# Reading a nanobody interface, swap by swap

The target was a peptidase A2 domain-containing protein from a Thermoprotei archaeon.

Target sequence: MKILYKRNMPIVRIRVKGLKGEKEYEAYLDTGASKCLVPEKDAEEIGLPYAGDMEIITGTGKDYIKLYKAIVKFLNKEYTILIFGKNLPEQAAIKAIVGRDILDNYKICFNGKAKEIEISELH

Starting nanobody: QVQLQESGGGLVQAGGSLRLSCAVSGIFSSDTIMYWYRQAPGKQRELVAIIGNNDFTMYADSAKGRFTISRDNTKNTVYLQMDNLKPEDTAVYYCNANRNGDDYWGQGTQVTVSS

Predicted complex (target, then binder):
């Protein structure tokens, strides 16, 4: 299937479902991220169960990021996964990320010339 | 075509236990996400418990510590073990499956908890 870029970025609409509600995001496809990410405040608002902290290595040393249990709908499929919760600046253009936890299920071609994503399921 | 059938509901005294079953017929796989919902009279349907891929589980606060969702893939059946039942647990309980973006619903089973 082919998906056009949005704002010159590989963005796909996703839905994240928790125990108290759900939210829809325009999420950036990020092969550099191990897990999906949503704002921490949203994770708490829709009732994603907190699942502990994960140690991460930053340019300034060790830090911690919160993990949440979530149901993520991506391309008409639902995934039960652990995702990162992190608040981003309000001016940030992108509030959510799709990581390799989902992307590794697919063959993905980023066509920068055509400004589109070609994506197919791995069988 | 997937069909869901709940069973195991009934009348029980407060503090008692019930085990609900959701039998799944048709094409079924271990990556199917299974849900238990409940709907009390005059209330909106609410999510109670989820079992997902690799038996990943989530529980609503009202169920945590008292209810246990589980799955037996050899019988294509999902269970909701409900312990220490309270009158506020009185509701019709529904199982729900999501597979390849399609939602499937059972017809529901009544649970009534008397004090």
């Amino acid at each position: 299937m082919k998906i056009l870029y949005k704002r010159n970025m590989p963005i796909v609409r996703i839905r994240v479902k928790g125990l108290k509600g759900e939210k829809e995001y325009e999420a950036y496809l990020d092969t550099g991220a191990s897990k999906c990410l949503v704002p921490e405040k949203d994770a708490e608002e829709i009732g994603l169960p907190y699942a502990g902290d994960m140690e991460i290595i930053t340019g300034t040393g060790k830090d911690y990021i919160k993990l949440y249990k979530a149901i993520v709908k991506f391309l008409n499929k639902e995934y039960t996964i652990l995702i990162f919760g992190k608040n981003l600046p309000e001016q940030a253009a992108i509030k959510a990320i799709v990581g390799r936890d989902i992307l590794d299920n697919y063959k993905i071609c980023f066509n920068g010339k055509a400004k589109e994503i070609e994506i197919s399921e791995l069988h | 075509q997937v069909q869901l059938q709940e069973s195991g509901g009934g009348l029980v005294q407060a503090g008692g236990s019930l085990r609900l079953s959701c039998a799944v017929s048709g094409i079924f796989s271990s990556d199917t996400i299974m849900y238990w919902y409940r709907q009390a009279p005059g209330k909106q349907r609410e999510l109670v418990a989820i079992i997902g891929n690799n038996d990943f589980t989530m529980y609503a606060d009202s169920a945590k510590g008292r209810f246990t969702i589980s799955r037996d893939n050899t019988k294509n059946t999902v269970y909701l073990q409900m312990d220490n039942l309270k009158p506020e647990d009185t509701a019709v309980y529904y199982c729900n499956a999501n597979r390849n973006g399609d939602d499937y619903w059972g017809q529901g089973t009544q649970v009534t908890v008397s004090s």

Residues are numbered sequentially along each chain, not by an antibody scheme. Every structure here was computed, so read each binding effect as a prediction rather than a measurement.

The nanobody began against a patch of target strands and loops. From CDR1, Ile33 packed on target Glu78 and Thr80, while Tyr35 lay on Ile71 and hydrogen-bonded to Glu78. From CDR2, Ile50, Asn53, Phe56, Thr57 and Met58 reached target Leu19, Pro49, Lys69, Ile71 and Thr80 through Leu82. Framework Leu47 also rested on target Leu19.

All swaps were in the nanobody. Each mutant was built from and compared with the baseline, the best design up to that point.

## Mutant 1

The swap p.Tyr35Glu removed the ring on target Ile71 and its bond to Glu78, while p.Asn98Lys replaced a CDR3 residue that grazed Glu78. The predicted binding verdict was strongly unfavorable, and the baseline stayed. No reliable pose emerged. Putting an acid beside target Glu78 may have caused repulsion, though neither swap was isolated.

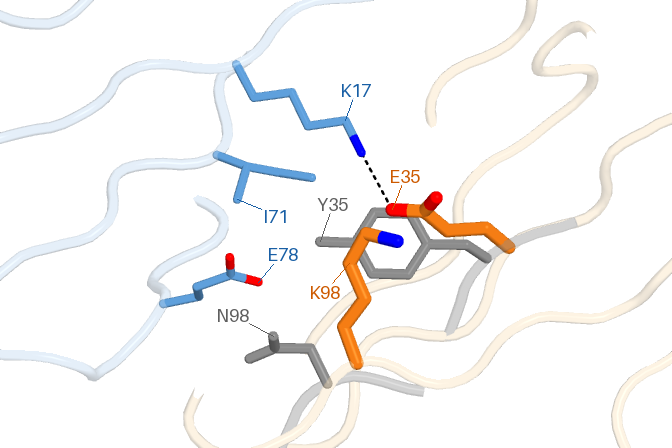
The swaps p.Tyr35Glu and p.Asn98Lys near target Lys17, Ile71 and Glu78, with old side chains gray, new ones orange and target residues blue. These views use one predicted model apiece and draw its polar contacts as dashes; the text counts only contacts that most of the models share.

## Mutant 2

In CDR2, p.Ile50Val shortened a side chain packed against target Ile71. According to the model, this likely enhanced binding, and it became the baseline. Valine kept the hydrophobic contact, although binder Asn53 lost a hydrogen bond to the target's Thr80 backbone. The smaller residue may have fitted more comfortably, but the contacts did not explain the gain.

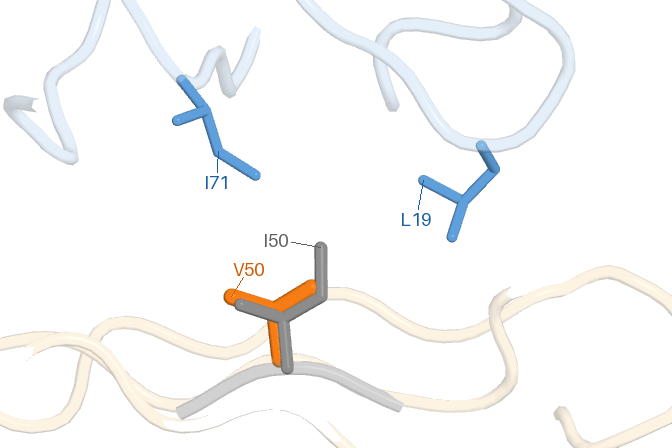
The swap p.Ile50Val beside target Leu19 and Ile71.

## Mutant 3

Here p.Phe56Pro replaced the ring lying across target Lys69, Thr80 and Ile81, and p.Gly101Glu altered a CDR3 residue brushing Asn76. This binder was expected to bind far less avidly than the baseline and was dropped. The model could not place it confidently. Proline offers little of phenylalanine's packing surface and constrains the backbone, but the glutamate may also have contributed.

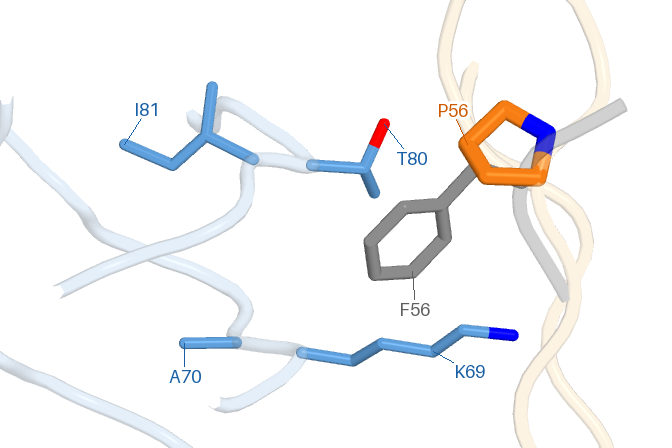
The swap p.Phe56Pro overlaid on the baseline's pose, with target Lys69, Ala70, Thr80 and Ile81.

## Mutant 4

The swap p.Phe56Leu changed the same ring, alongside p.Thr57Pro, whose original backbone hydrogen-bonded to target Lys69. Introducing both gave a steep decline in predicted binding, so neither was kept. The pose was uncertain. Proline has no backbone NH to donate and may have disrupted the link to Lys69, while leucine probably covered less surface.

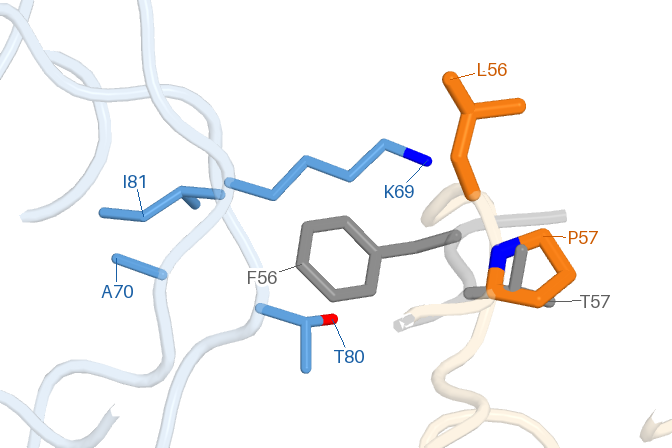
The swaps p.Phe56Leu and p.Thr57Pro overlaid on the baseline's pose, with target Lys69, Ala70, Thr80 and Ile81.

## Mutant 5

On its own, p.Gly101His added a side chain where CDR3 just reached target Asn76. Against the baseline, its modeled binding was judged worse, and glycine stayed. Histidine nevertheless packed on Asn76 and hydrogen-bonded to it. Perhaps the loop needed glycine's flexibility; new contacts do not guarantee a better design.

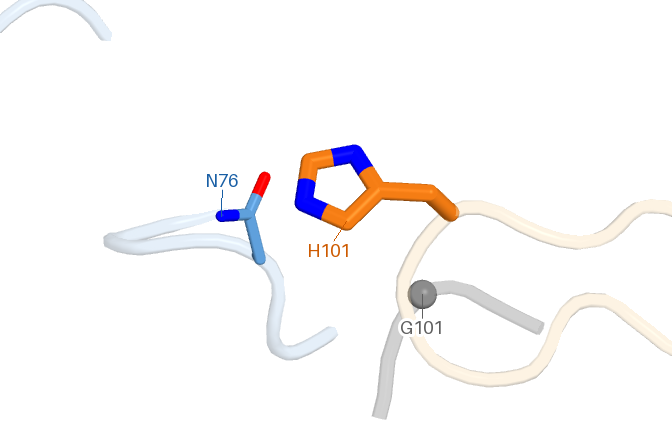
The swap p.Gly101His beside target Asn76.

## Mutant 6

In CDR2, p.Tyr59Ser removed a ring that only skimmed target Leu19. The computed verdict was roughly neutral, leaving the baseline unchanged. Serine skimmed Leu19 too, and binder Met58 gained packing on target Gly18. The ring apparently contributed little.

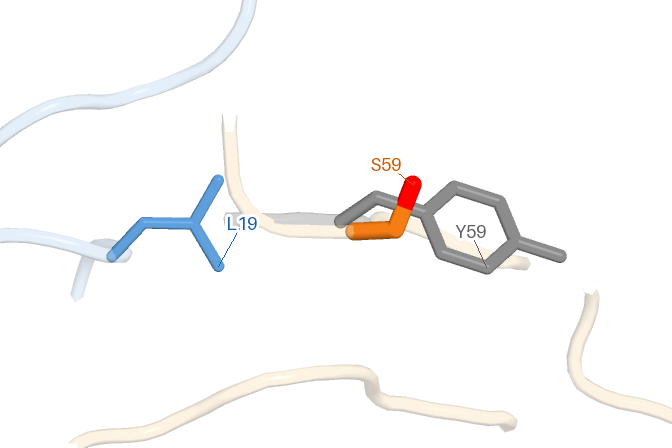
The swap p.Tyr59Ser near target Leu19.

## Mutant 7

This mutant paired p.Phe56Val, at the ring covering target Lys69, Thr80 and Ile81, with p.Tyr59Arg, near Leu19. The model indicated sharply diminished binding, and both were discarded. No dependable pose was found. Since position 59 had tolerated serine, losing Phe56 was the likelier cause, though arginine was never tested alone.

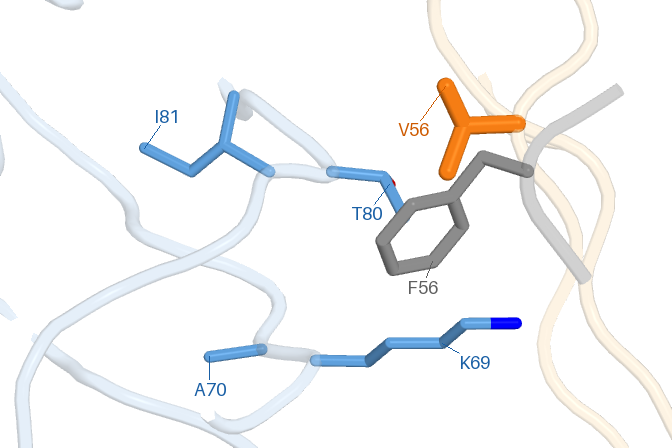
The swap p.Phe56Val with target Lys69, Ala70, Thr80 and Ile81.

## Mutant 8

The swap p.Asn54Gly changed a CDR2 residue without lasting target contact, and p.Asn100Glu changed a CDR3 residue whose backbone hydrogen-bonded to target Asn76. This binder was predicted to bind more avidly and became the baseline. Gly54 stayed clear of the target, and Glu100 merely brushed Asn76. Glycine may have eased a turn, or glutamate suited nearby target Lys77, but the contacts established neither explanation.

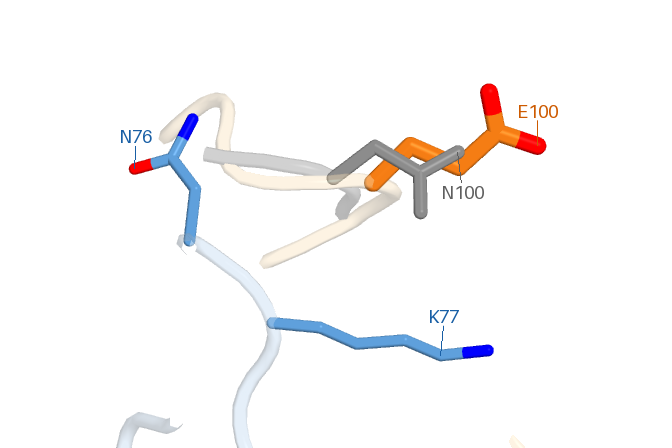
The swap p.Asn100Glu near target Asn76 and Lys77.

## Mutant 9

The swaps p.Gly52Trp and p.Asn98Trp replaced a CDR2 glycine grazing target Thr80 and an asparagine now packed on Glu78. Together they brought a large decline in predicted binding and were rejected. The mutant had no convincing pose. Either bulky ring could have crowded the target surface.

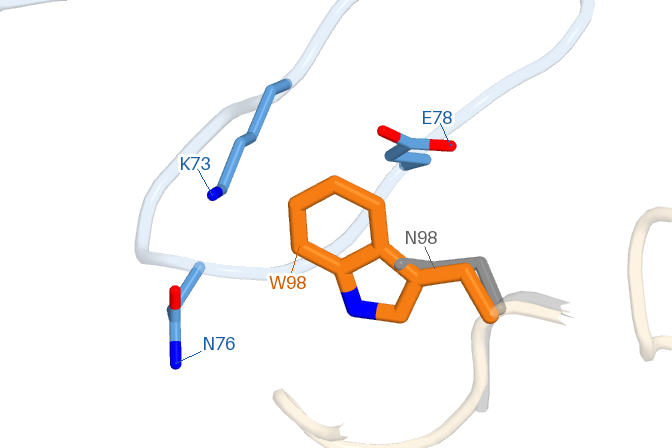
The swap p.Asn98Trp overlaid on the baseline's pose, with target Lys73, Asn76 and Glu78.

## Mutant 10

Here p.Tyr59Met, at the light contact with target Leu19, joined p.Arg99His and p.Asp103Ser, at CDR3 positions lacking steady contacts. The mutant's computed binding was judged better, and all three entered the baseline. The new residues engaged the target no more than the old. However, binder Met58 gained packing on target Ala70 and binder Asn98 bonded to Glu78, while binder Asn53 lost its backbone bond to Thr80. The benefit may have been indirect and could not be assigned to one swap.

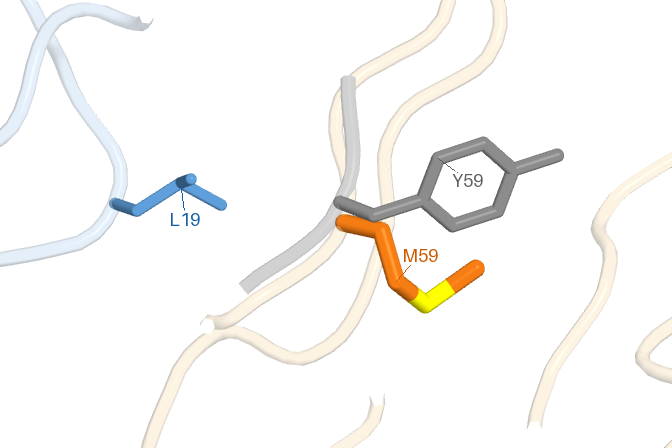
The swap p.Tyr59Met near target Leu19.

## Mutant 11

The swap p.Gly52Ala added one methyl group where glycine grazed target Thr80. The predicted verdict was unfavorable, so glycine remained. Alanine packed on Thr80, but binder Ile33 lost target Tyr79, binder Tyr35 lost Lys17, and binder Asn98 lost its bond to Glu78. Even a methyl seemed to wedge the surfaces apart.

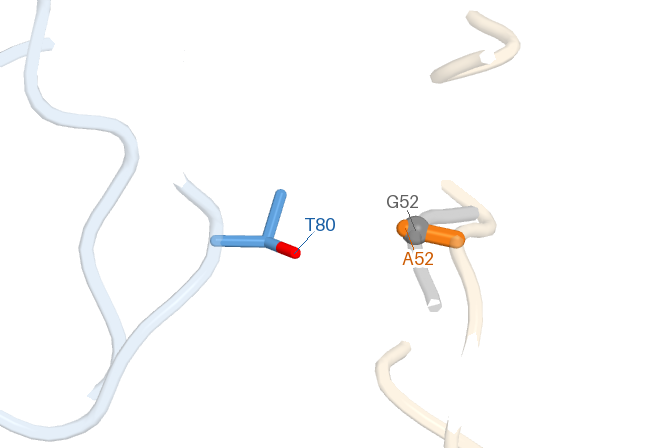
The swap p.Gly52Ala beside target Thr80.

## Mutant 12

With p.Tyr35Gln, the binder gave up a tyrosine that packed on target Lys17 and Ile71 and hydrogen-bonded to Glu78. By the model's account, binding likely fell greatly, and the baseline held. Glutamine only grazed Lys17, and binder Ile33 lost target Tyr79. New contacts from binder Met58 to target Gly18, and between the backbones of binder Gly101 and target Asn76, did not compensate. Glutamine apparently could not supply tyrosine's flat surface and far-reaching hydroxyl.

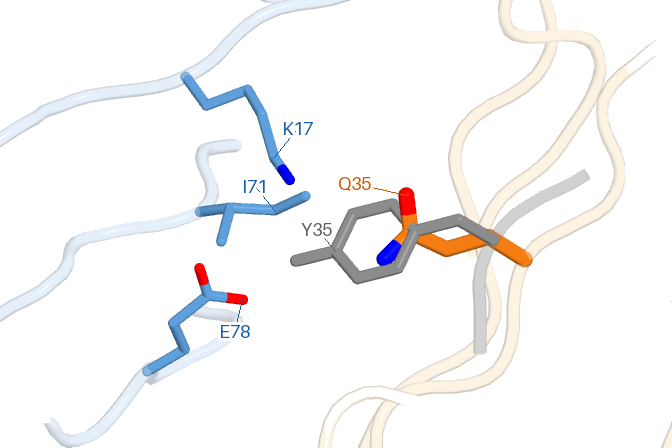
The swap p.Tyr35Gln with target Lys17, Ile71 and Glu78.

## Mutant 13

The swap p.Ile33Thr shrank the residue packed on target Glu78, Tyr79 and Thr80, while p.Tyr35Phe removed the hydroxyl bonded to Glu78. This binder was expected to bind much less avidly and was set aside. Its placement was unreliable. Keeping the ring was not enough here, but the missing hydroxyl and the smaller, more polar threonine were both suspects.

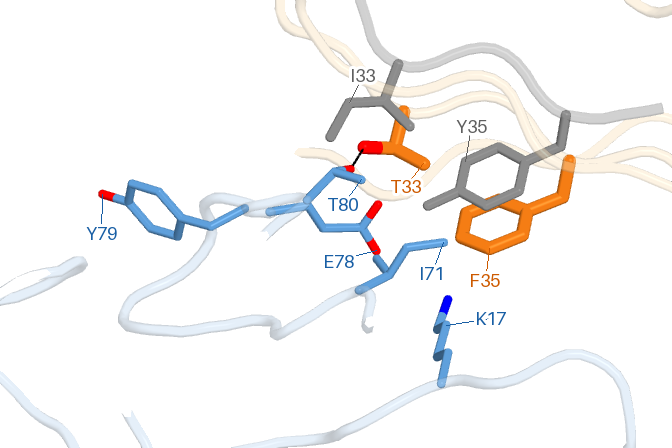
The swaps p.Tyr35Phe and p.Ile33Thr with target Lys17, Ile71, Glu78, Tyr79 and Thr80.

## Mutant 14

The swap p.Thr57Glu changed the residue whose backbone bonded to target Lys69. Introducing it gave essentially no shift in predicted binding, and threonine stayed. The bond survived, binder Asn53 regained its backbone bond to target Thr80, and binder Phe56 reached Ile71. Position 57 seemed to work through its backbone, which glutamate preserved.

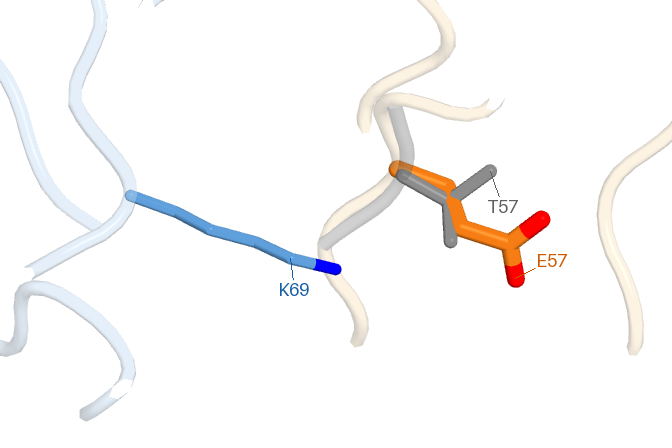
The swap p.Thr57Glu beside target Lys69.

## Mutant 15

Here p.Met59Tyr restored the original residue near target Leu19, and p.Asn98Glu replaced the amide that packed on and bonded to Glu78. Its modeled binding was judged worse, and it was not adopted. Glu98 still packed on target Glu78 but traded the hydrogen bond for neighboring negative charges. Binder Met58 exchanged target Ala70 for Gly18, and binder Asn53 recovered its backbone bond to Thr80. Repulsion was a plausible cause, though the reversion could also have mattered.

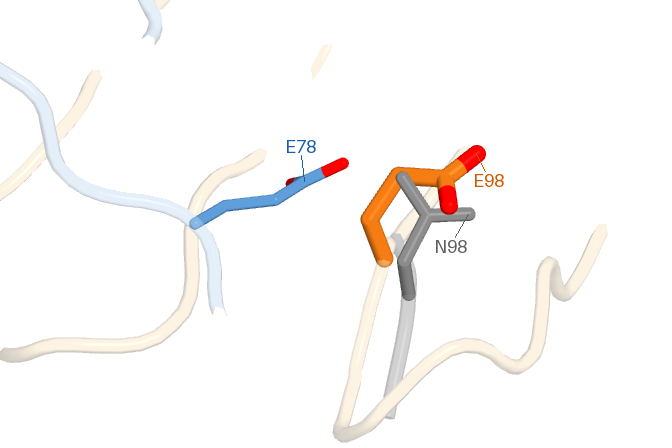
The swap p.Asn98Glu beside target Glu78.

## Mutant 16

This mutant combined p.Gly52Tyr, by target Thr80, with p.Thr57Glu, at the backbone bond to Lys69, and p.Met59Leu, near Leu19. The predicted verdict was strongly unfavorable, and the baseline stood. Tyr52 packed on Thr80 and the other two positions kept their contacts, but the pose shifted. Packing on target Tyr79, Lys17 and Ala70 disappeared. Given the alanine result, bulk at position 52 was the likeliest cause.

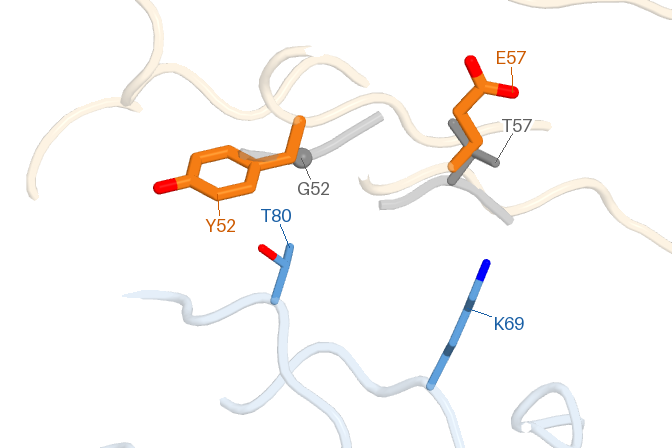
The swaps p.Thr57Glu and p.Gly52Tyr with target Lys69 and Thr80.

## What this target wants from a binder

The best design was mutant 10, carrying p.Ile50Val, p.Asn54Gly, p.Tyr59Met, p.Arg99His, p.Asn100Glu and p.Asp103Ser. It had a confidently modeled interface and far better predicted binding than the start.

Final nanobody: QVQLQESGGGLVQAGGSLRLSCAVSGIFSSDTIMYWYRQAPGKQRELVAVIGNGDFTMMADSAKGRFTISRDNTKNTVYLQMDNLKPEDTAVYYCNANHEGDSYWGQGTQVTVSS

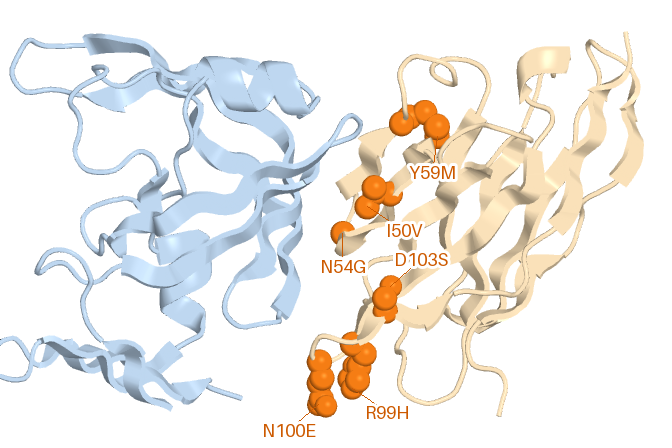
The final complex, with the target pale blue, the nanobody pale orange and side chains that differ from the start as orange spheres.

The predictions favored tyrosine at binder position 35, packing on target Lys17 and Ile71 and bonding to Glu78, with valine at 50 also meeting Ile71. They favored keeping aromatic Phe56 across target Lys69, Thr80 and Ile81, and hydrophobic Ile33 on Glu78 through Thr80, although neither was swapped alone. Binder Met58 spanned target Leu19, Pro49 and Lys69 through Ile71, while framework Leu47 packed on Leu19 and framework Tyr37 bonded to Lys17; these three were never varied.

The models also favored a neutral hydrogen-bonding residue at binder 98, facing target Glu78, and glycine at binder 52 and 101. Binder positions 57 and 59 allowed some variety. The predictions argued against acids facing target Glu78, proline at the backbone bond to Lys69, and added bulk at binder 52, where touching Thr80 came at the expense of contacts elsewhere.